Designing a minibinder for a bacterial WYL domain-containing protein

The target is a bacterial WYL domain-containing protein, with this sequence: MPNLTSVERLSRFYEEDVNYFTLLKIDYKTNGTRAEIAKVTFAPIEFFDWDCLTIGALGWGQIQIANANVVKIVPKNSRKKWMLELCDTMLEFYPKEIGKIGERIEHFKNIRNVWEKKSD

Our starting binder is: SKFELILVVNGPLKGVDKEDLEKAIEEAKKKWKEEMKEWLIREIGVPEKEAEAEVERQYEDALKRALEEKEKADKSN

Structure prediction before any mutation:
Amino acid sequence: MPNLTSVERLSRFYEEDVNYFTLLKIDYKTNGTRAEIAKVTFAPIEFFDWDCLTIGALGWGQIQIANANVVKIVPKNSRKKWMLELCDTMLEFYPKEIGKIGERIEHFKNIRNVWEKKSD
Amino acid sequence: SKFELILVVNGPLKGVDKEDLEKAIEEAKKKWKEEMKEWLIREIGVPEKEAEAEVERQYEDALKRALEEKEKADKSN
């Protein structure tokens, strides 16, 4: 899964409308050991529909291509619309991560209890 | 204004010759180089000479990463 950028980095970068975060995606295939260009895609990241992107958990969230063989381009997609979809995604994502952190806290409370009972 | 480029190279890593992959990537760069330069000038307002330099710099970084990933894949067997 190609990581493109963190949600934090992108969201701060796009605070200025004049900034552009772009992807050049080169798809190649093989003929024997030779590489042949199959497709070249160049677009701002917001032209990649959220249907073909996903969020990985690393750090505060990483924008990834869900399947590098399947992309959905929306030509001239609205940055506003795309960024609002990112926001909606993150507002759903972070509560789930809080739950996972809660489970990790309970795990180490249990581990601490186990070790507190151990003799020297 | 600022411009960022991420290069994504998608295709079989194992069994492909490194020089052939470099050649294919370079051919892809040639196919879109003028389109990207025009886009930087038109949409971002970067002077033409700076647009050319930025395209080359971004490509060099991305090409290096792609070749490093291929080398790792070849060594994993």

All structures and binding effects here are model predictions, and experiments might show something different.

We begin with the binder substitutions E4Q, L5E and L21N, which are predicted to be very harmful. In the starting design, Glu4 forms a salt bridge with target Arg9, Leu5 rests on target Thr22 and Leu24, and Leu21 meets target Tyr28. The variant cannot be placed reliably, plausibly because it gives up a charge pair and hydrophobic packing at once. The starting design remains the incumbent, the best so far, on which each variant is built.

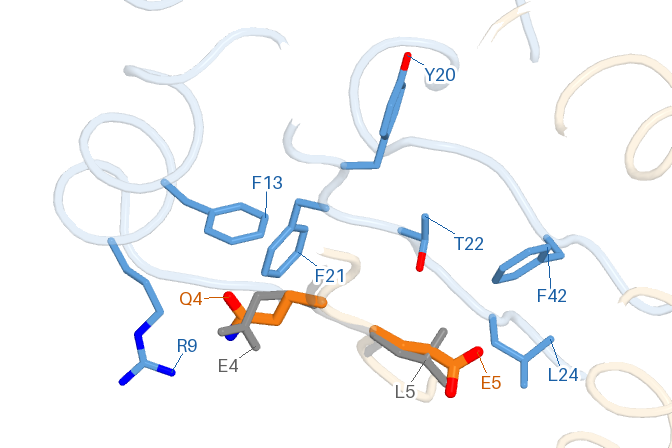
E4Q and L5E near target Arg9, Thr22 and Leu24, with old side chains gray, new ones orange and target residues blue. These views use one predicted model apiece and draw its polar contacts as dashes; the description keeps to bonds found in a majority of the models.

With F3Y, L13Q and I25Q, predicted binding is weaker. The new Tyr3 sits more fully against target Tyr20, but neither glutamine adds anything, and packing on target Thr30 and Ala35 is reduced. Leu13 and Ile25 only graze the target, so their role may be to support the binder's fold.

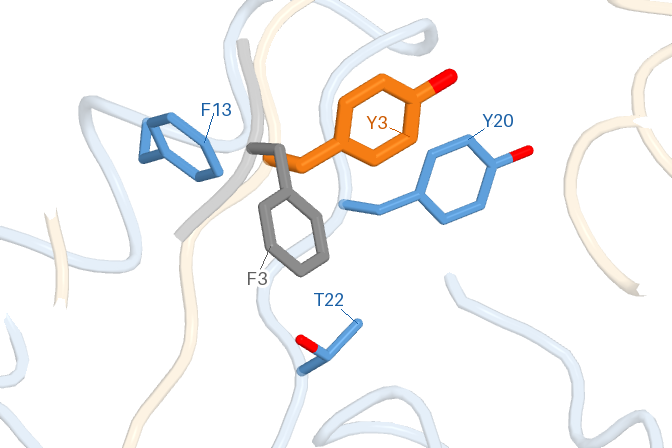
F3Y beside target Phe13, Tyr20 and Thr22.

Next come P12F and G15L, which are expected to hurt badly. The binder's Pro12 lies against target Tyr28 and Thr30, and the variant has no dependable bound structure. Proline restricts a backbone while glycine permits unusual turns, so replacing both may distort their loop.

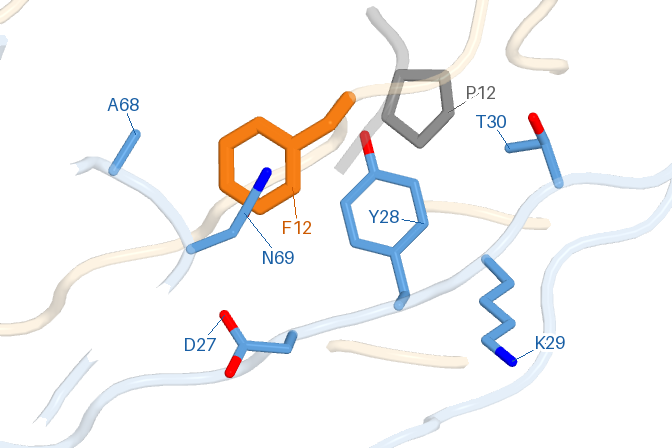
P12F near target Tyr28, Lys29 and Thr30.

V16K with E43V is predicted to be harmful. Val16, in the same binder loop, nestles among target Tyr28, Thr30 and Ala35, where a long, charged lysine finds no lasting partner. The neighboring backbone hydrogen bond to target Thr33 also goes, and the new contact between Val43 and target Tyr20 apparently cannot compensate.

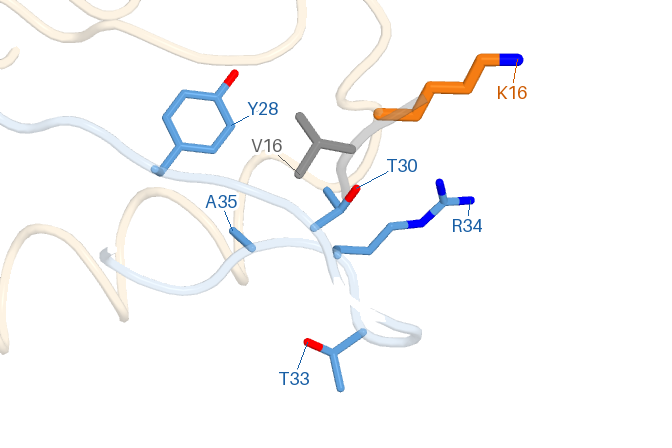
V16K with target Tyr28, Thr30, Thr33 and Ala35.

N10E and E43D are predicted to be harmless, though no improvement, so the incumbent stays. At the end of the binder's strand, Glu10 gives up asparagine's hydrogen bonds to target Asp27, Ala68 and Asn69 but keeps the backbone pairing with target Ile26 and Tyr28. Those side-chain bonds thus seem dispensable. Position 43 loses only a glancing contact.

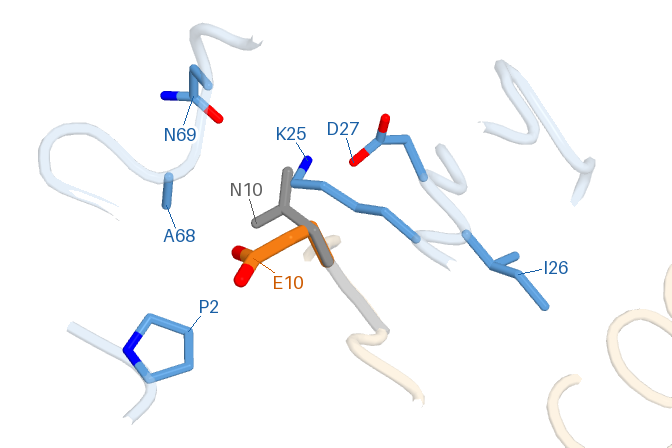
N10E near target Asp27, Ala68 and Asn69.

Combining L5Y, N10I and A24I is expected to hurt. Both isoleucines find extra packing, Ile10 on target Lys25 and Ile24 on target Tyr28 and Glu36. The bulky Tyr5, however, loses leucine's contact with target Leu24, and the binder's loop lets go of target Thr33. We cannot single out a culprit.

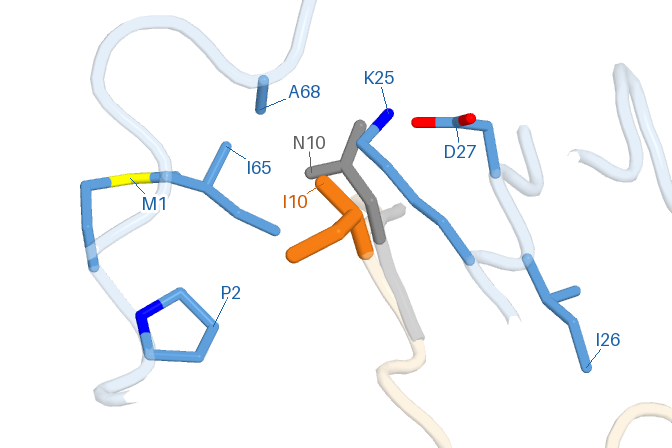
N10I among target Lys25, Asp27 and Ala68.

F3L and N10L leave predicted binding about the same, and neither is kept. The binder shifts, with Leu3 against target Tyr20 and Leu10 against target Lys25 and Ala68. Position 10 loses even its backbone hydrogen bonds, a cost perhaps offset by fresh packing on target Ile37 and Val40.

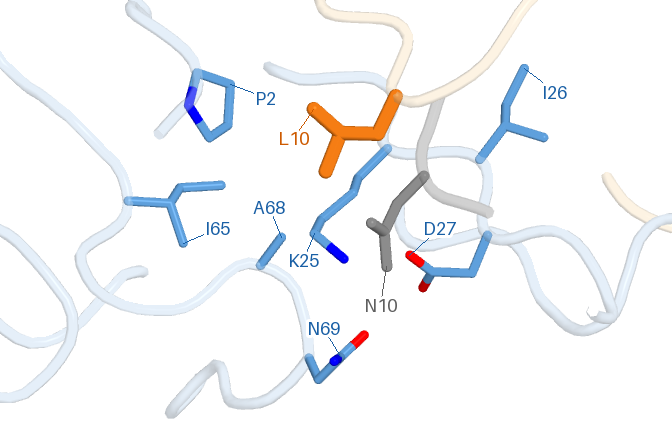
N10L alongside target Lys25, Ile26 and Ala68.

With G11L and W39I, predicted binding is much weaker. The binder's Trp39 spreads its broad ring over target Tyr20, Thr22, Phe42 and Pro44, a patch isoleucine probably cannot cover. Losing Gly11 could also strain the binder's loop, and without a trustworthy model of the complex both explanations stay open.

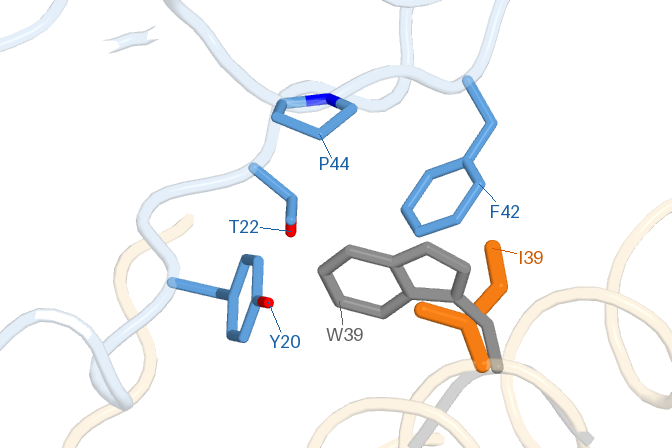
W39I laid onto the earlier design's pose, with target Tyr20, Thr22, Phe42 and Pro44.

The pair I6V and P12E is predicted to be harmful. Val6 preserves the strand pairing and the contact with target Phe21, and adds target Leu4. Glu12 keeps a backbone hydrogen bond but loses proline's packing on target Tyr28 and Thr30, making the loop substitution the likelier cause.

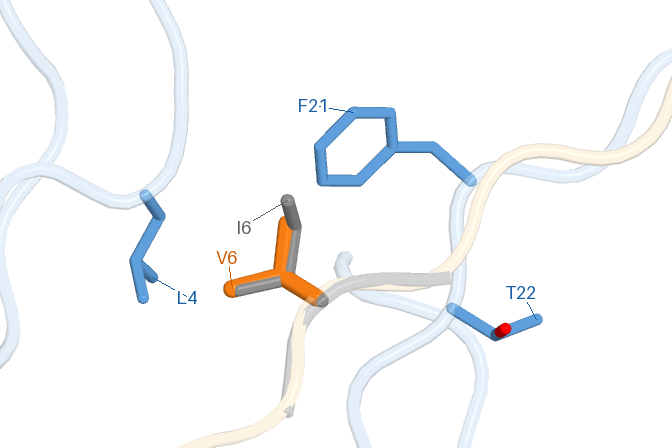
I6V next to target Leu4, Phe21 and Thr22.

Now take E50D and D74E, which are expected to help. Both lie in the binder's second helix, both conserve a negative charge, and neither position engages the target before or after. The contacts do not explain the gain, but this variant becomes the incumbent.

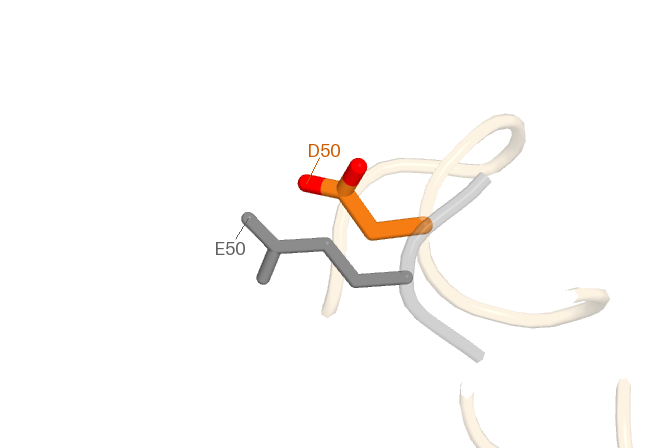
E50D, with no target residue near enough to draw.

E4I, N10H and D20K together weaken predicted binding. Ile4 retains the backbone pairing and the packing on target Phe13 and Phe21, but cannot form the salt bridge to target Arg9. His10 keeps a hydrogen bond to target Asn69 while losing those to Asp27 and Ala68, and Lys20 leaves target Arg34 for Thr33. Removing acids near target arginines may be the cost.

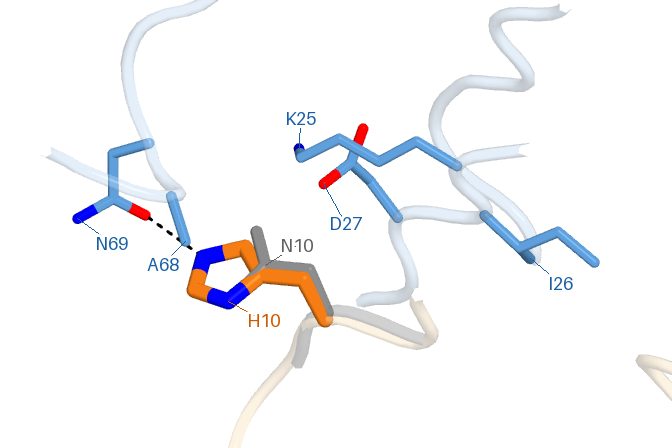
N10H with target Asp27, Ala68 and Asn69.

The variant carrying D17N and I25R is expected to hurt. Asn17 holds target Thr33 just as aspartate does. Arg25 loses isoleucine's light touch on target Ile26 and Ile37, and its helix neighbors lose packing on target Ala35 and Ile37. A charge may be unwelcome along this hydrophobic face.

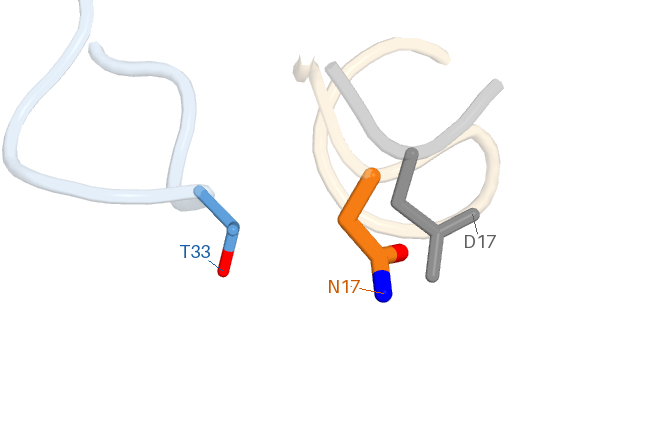
D17N beside target Thr33.

L5Q and L7M are predicted to be harmless, leaving the incumbent in place. By now the binder's Leu5 only skims the target, and glutamine reaches target Phe42 as the binder repositions. Met7 keeps leucine's contact with target Leu24 but not with Ile26. Gains and losses appear to cancel.

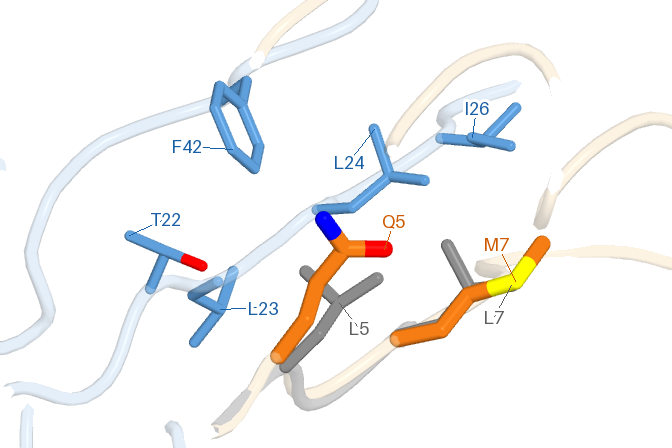
L5Q and L7M near target Thr22, Leu24, Ile26 and Phe42.

With D20E, W32R and E35D, all in the binder's first helix, predicted binding is stronger. The binder settles differently, and the longer Glu20 forms a salt bridge with target Arg34 and a hydrogen bond to the backbone of target Ile37. Where Trp32 lies on target Leu24 and Phe42, Arg32 reaches target Phe47 and Ile73. Asp35, at a previously idle position, meets target Phe47 and Pro75. Engaging this further patch may explain the gain, though we cannot apportion credit. All three pass into the new incumbent.

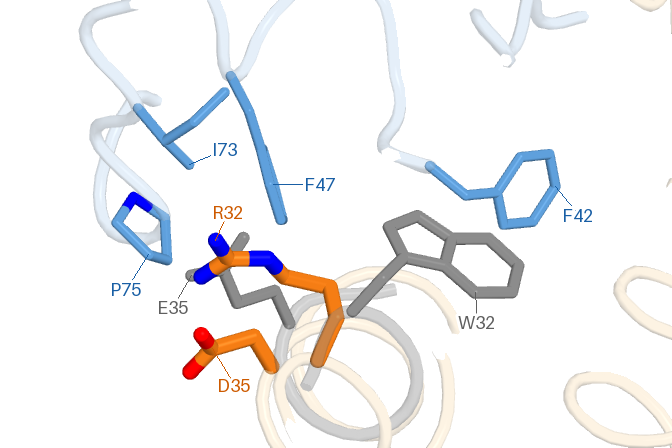
W32R and E35D with target Phe42, Phe47, Ile73 and Pro75, the old binder laid onto the new pose.

L13I plus A62E is predicted to be harmful. In the incumbent, Leu13 leans on target Tyr28 and Ala62 on target Phe42. The first contact fades, the second disappears, and the binder shifts. Isoleucine's earlier branching may fit the loop poorly, and glutamate may be too large and polar beside the phenyl ring.

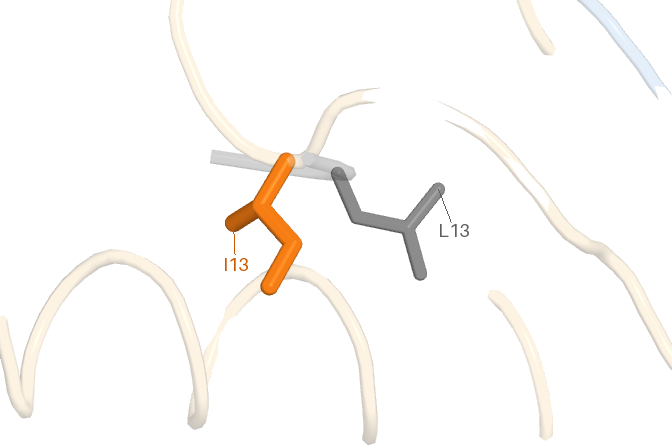
L13I, the old binder laid onto the new pose, with no target residue close enough to show.

K31E and E69A are predicted to be helpful, and both are carried forward. Neither position contacts the target steadily in either form, so any effect is presumably indirect. The binder's Asp35 and Trp39 gain packing on target Lys76, and Val16 on target Ala35, while the salt bridge from Glu20 to target Arg34 is lost. These exchanges offer no clear explanation.

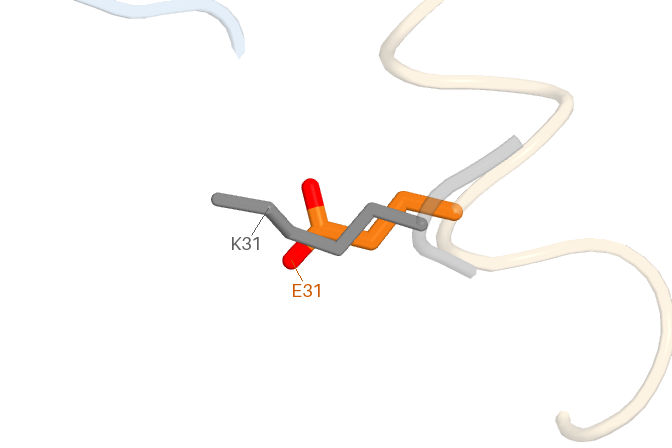
K31E, with no target residue within drawing distance.

V16A and D35Y are expected to hurt severely. The smaller Ala16 still reaches target Tyr28 but no longer Ala35 or Ile37. Asp35 fits against target Phe47, Pro75 and Lys76, whereas tyrosine merely brushes Pro75, and the binder's Arg32 loses contacts too. Loosening two separate regions may account for the size of the drop.

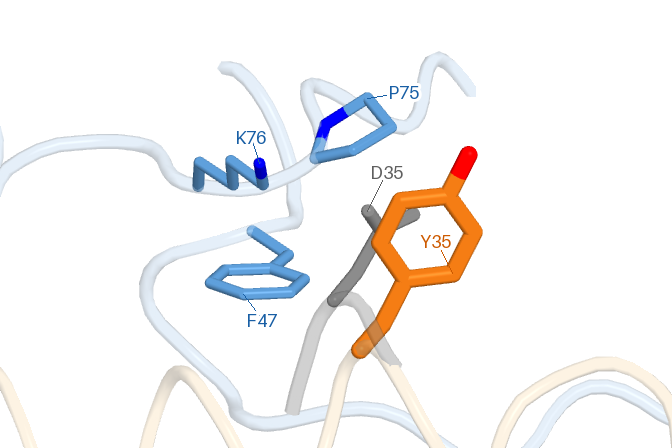
D35Y near target Phe47, Pro75 and Lys76.

For L5V, L21E and I25L, predicted binding is weaker. Val5 largely loses target Thr22, Glu21 trades packing on target Ile26 for Ile37 and a hydrogen bond to Tyr28, and Leu25 extends from target Leu24 onto Ile26 and Val40. Farther along the helix, packing on target Lys76 falls away. That loss, or a charge among hydrophobic residues, may outweigh the additions.

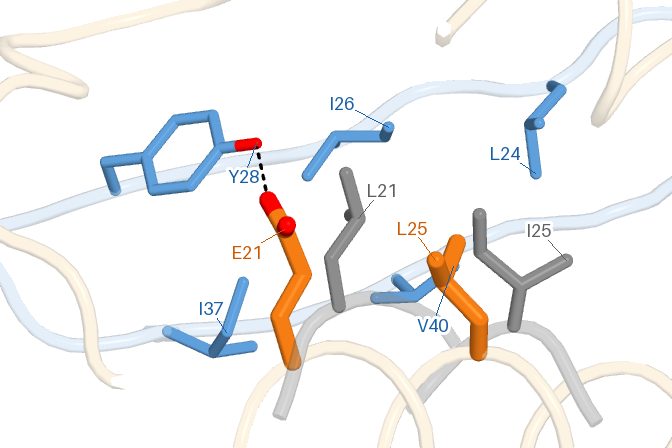
I25L and L21E with target Leu24, Ile26, Tyr28, Ile37 and Val40.

The best design overall therefore carries D20E, K31E, W32R, E35D, E50D, E69A and D74E. Its interface is confidently modelled, and its predicted binding is much stronger than that of the starting design.

Its sequence is: SKFELILVVNGPLKGVDKEELEKAIEEAKKERKEDMKEWLIREIGVPEKDAEAEVERQYEDALKRALEAKEKAEKSN

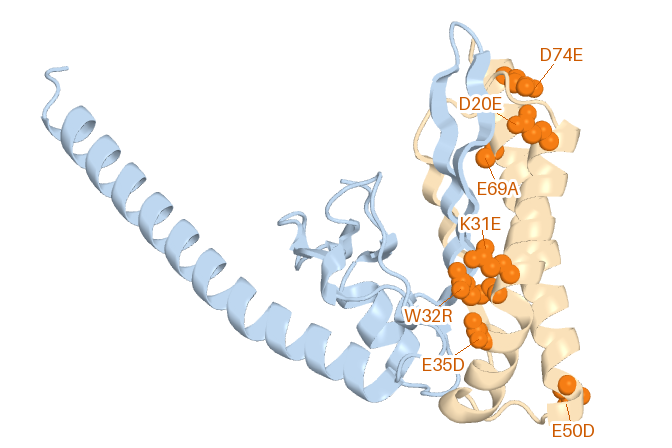
The final complex, with the target pale blue, the binder pale orange and side chains that differ from the start as orange spheres.

So what does this target want? The predictions favor a binder strand, positions 2 to 10, whose backbone pairs with the target from Tyr20 to Tyr28. It presents an acid at position 4 to target Arg9 and aliphatic side chains through its middle, while position 10 tolerates glutamate or leucine. In the following binder loop, they favor Pro12, Leu13 and Val16 gathered around target Tyr28.

Along the binder's first helix, the preferred design keeps hydrophobic Leu21 and Ile25 against target Ile26 and Leu24, sets Arg32 and a compact Asp35 by target Phe47, and retains the large aromatic Trp39 over target Tyr20 and Pro44. On the second helix, a small Ala62 fits beside target Phe42.

The predictions argue against polar or charged side chains at binder positions 21 and 25, charge at 16 or 62, a bulky ring at 35, and replacement of the loop's proline or glycines. Since the substitutions always come in groups, each of these preferences remains an inference.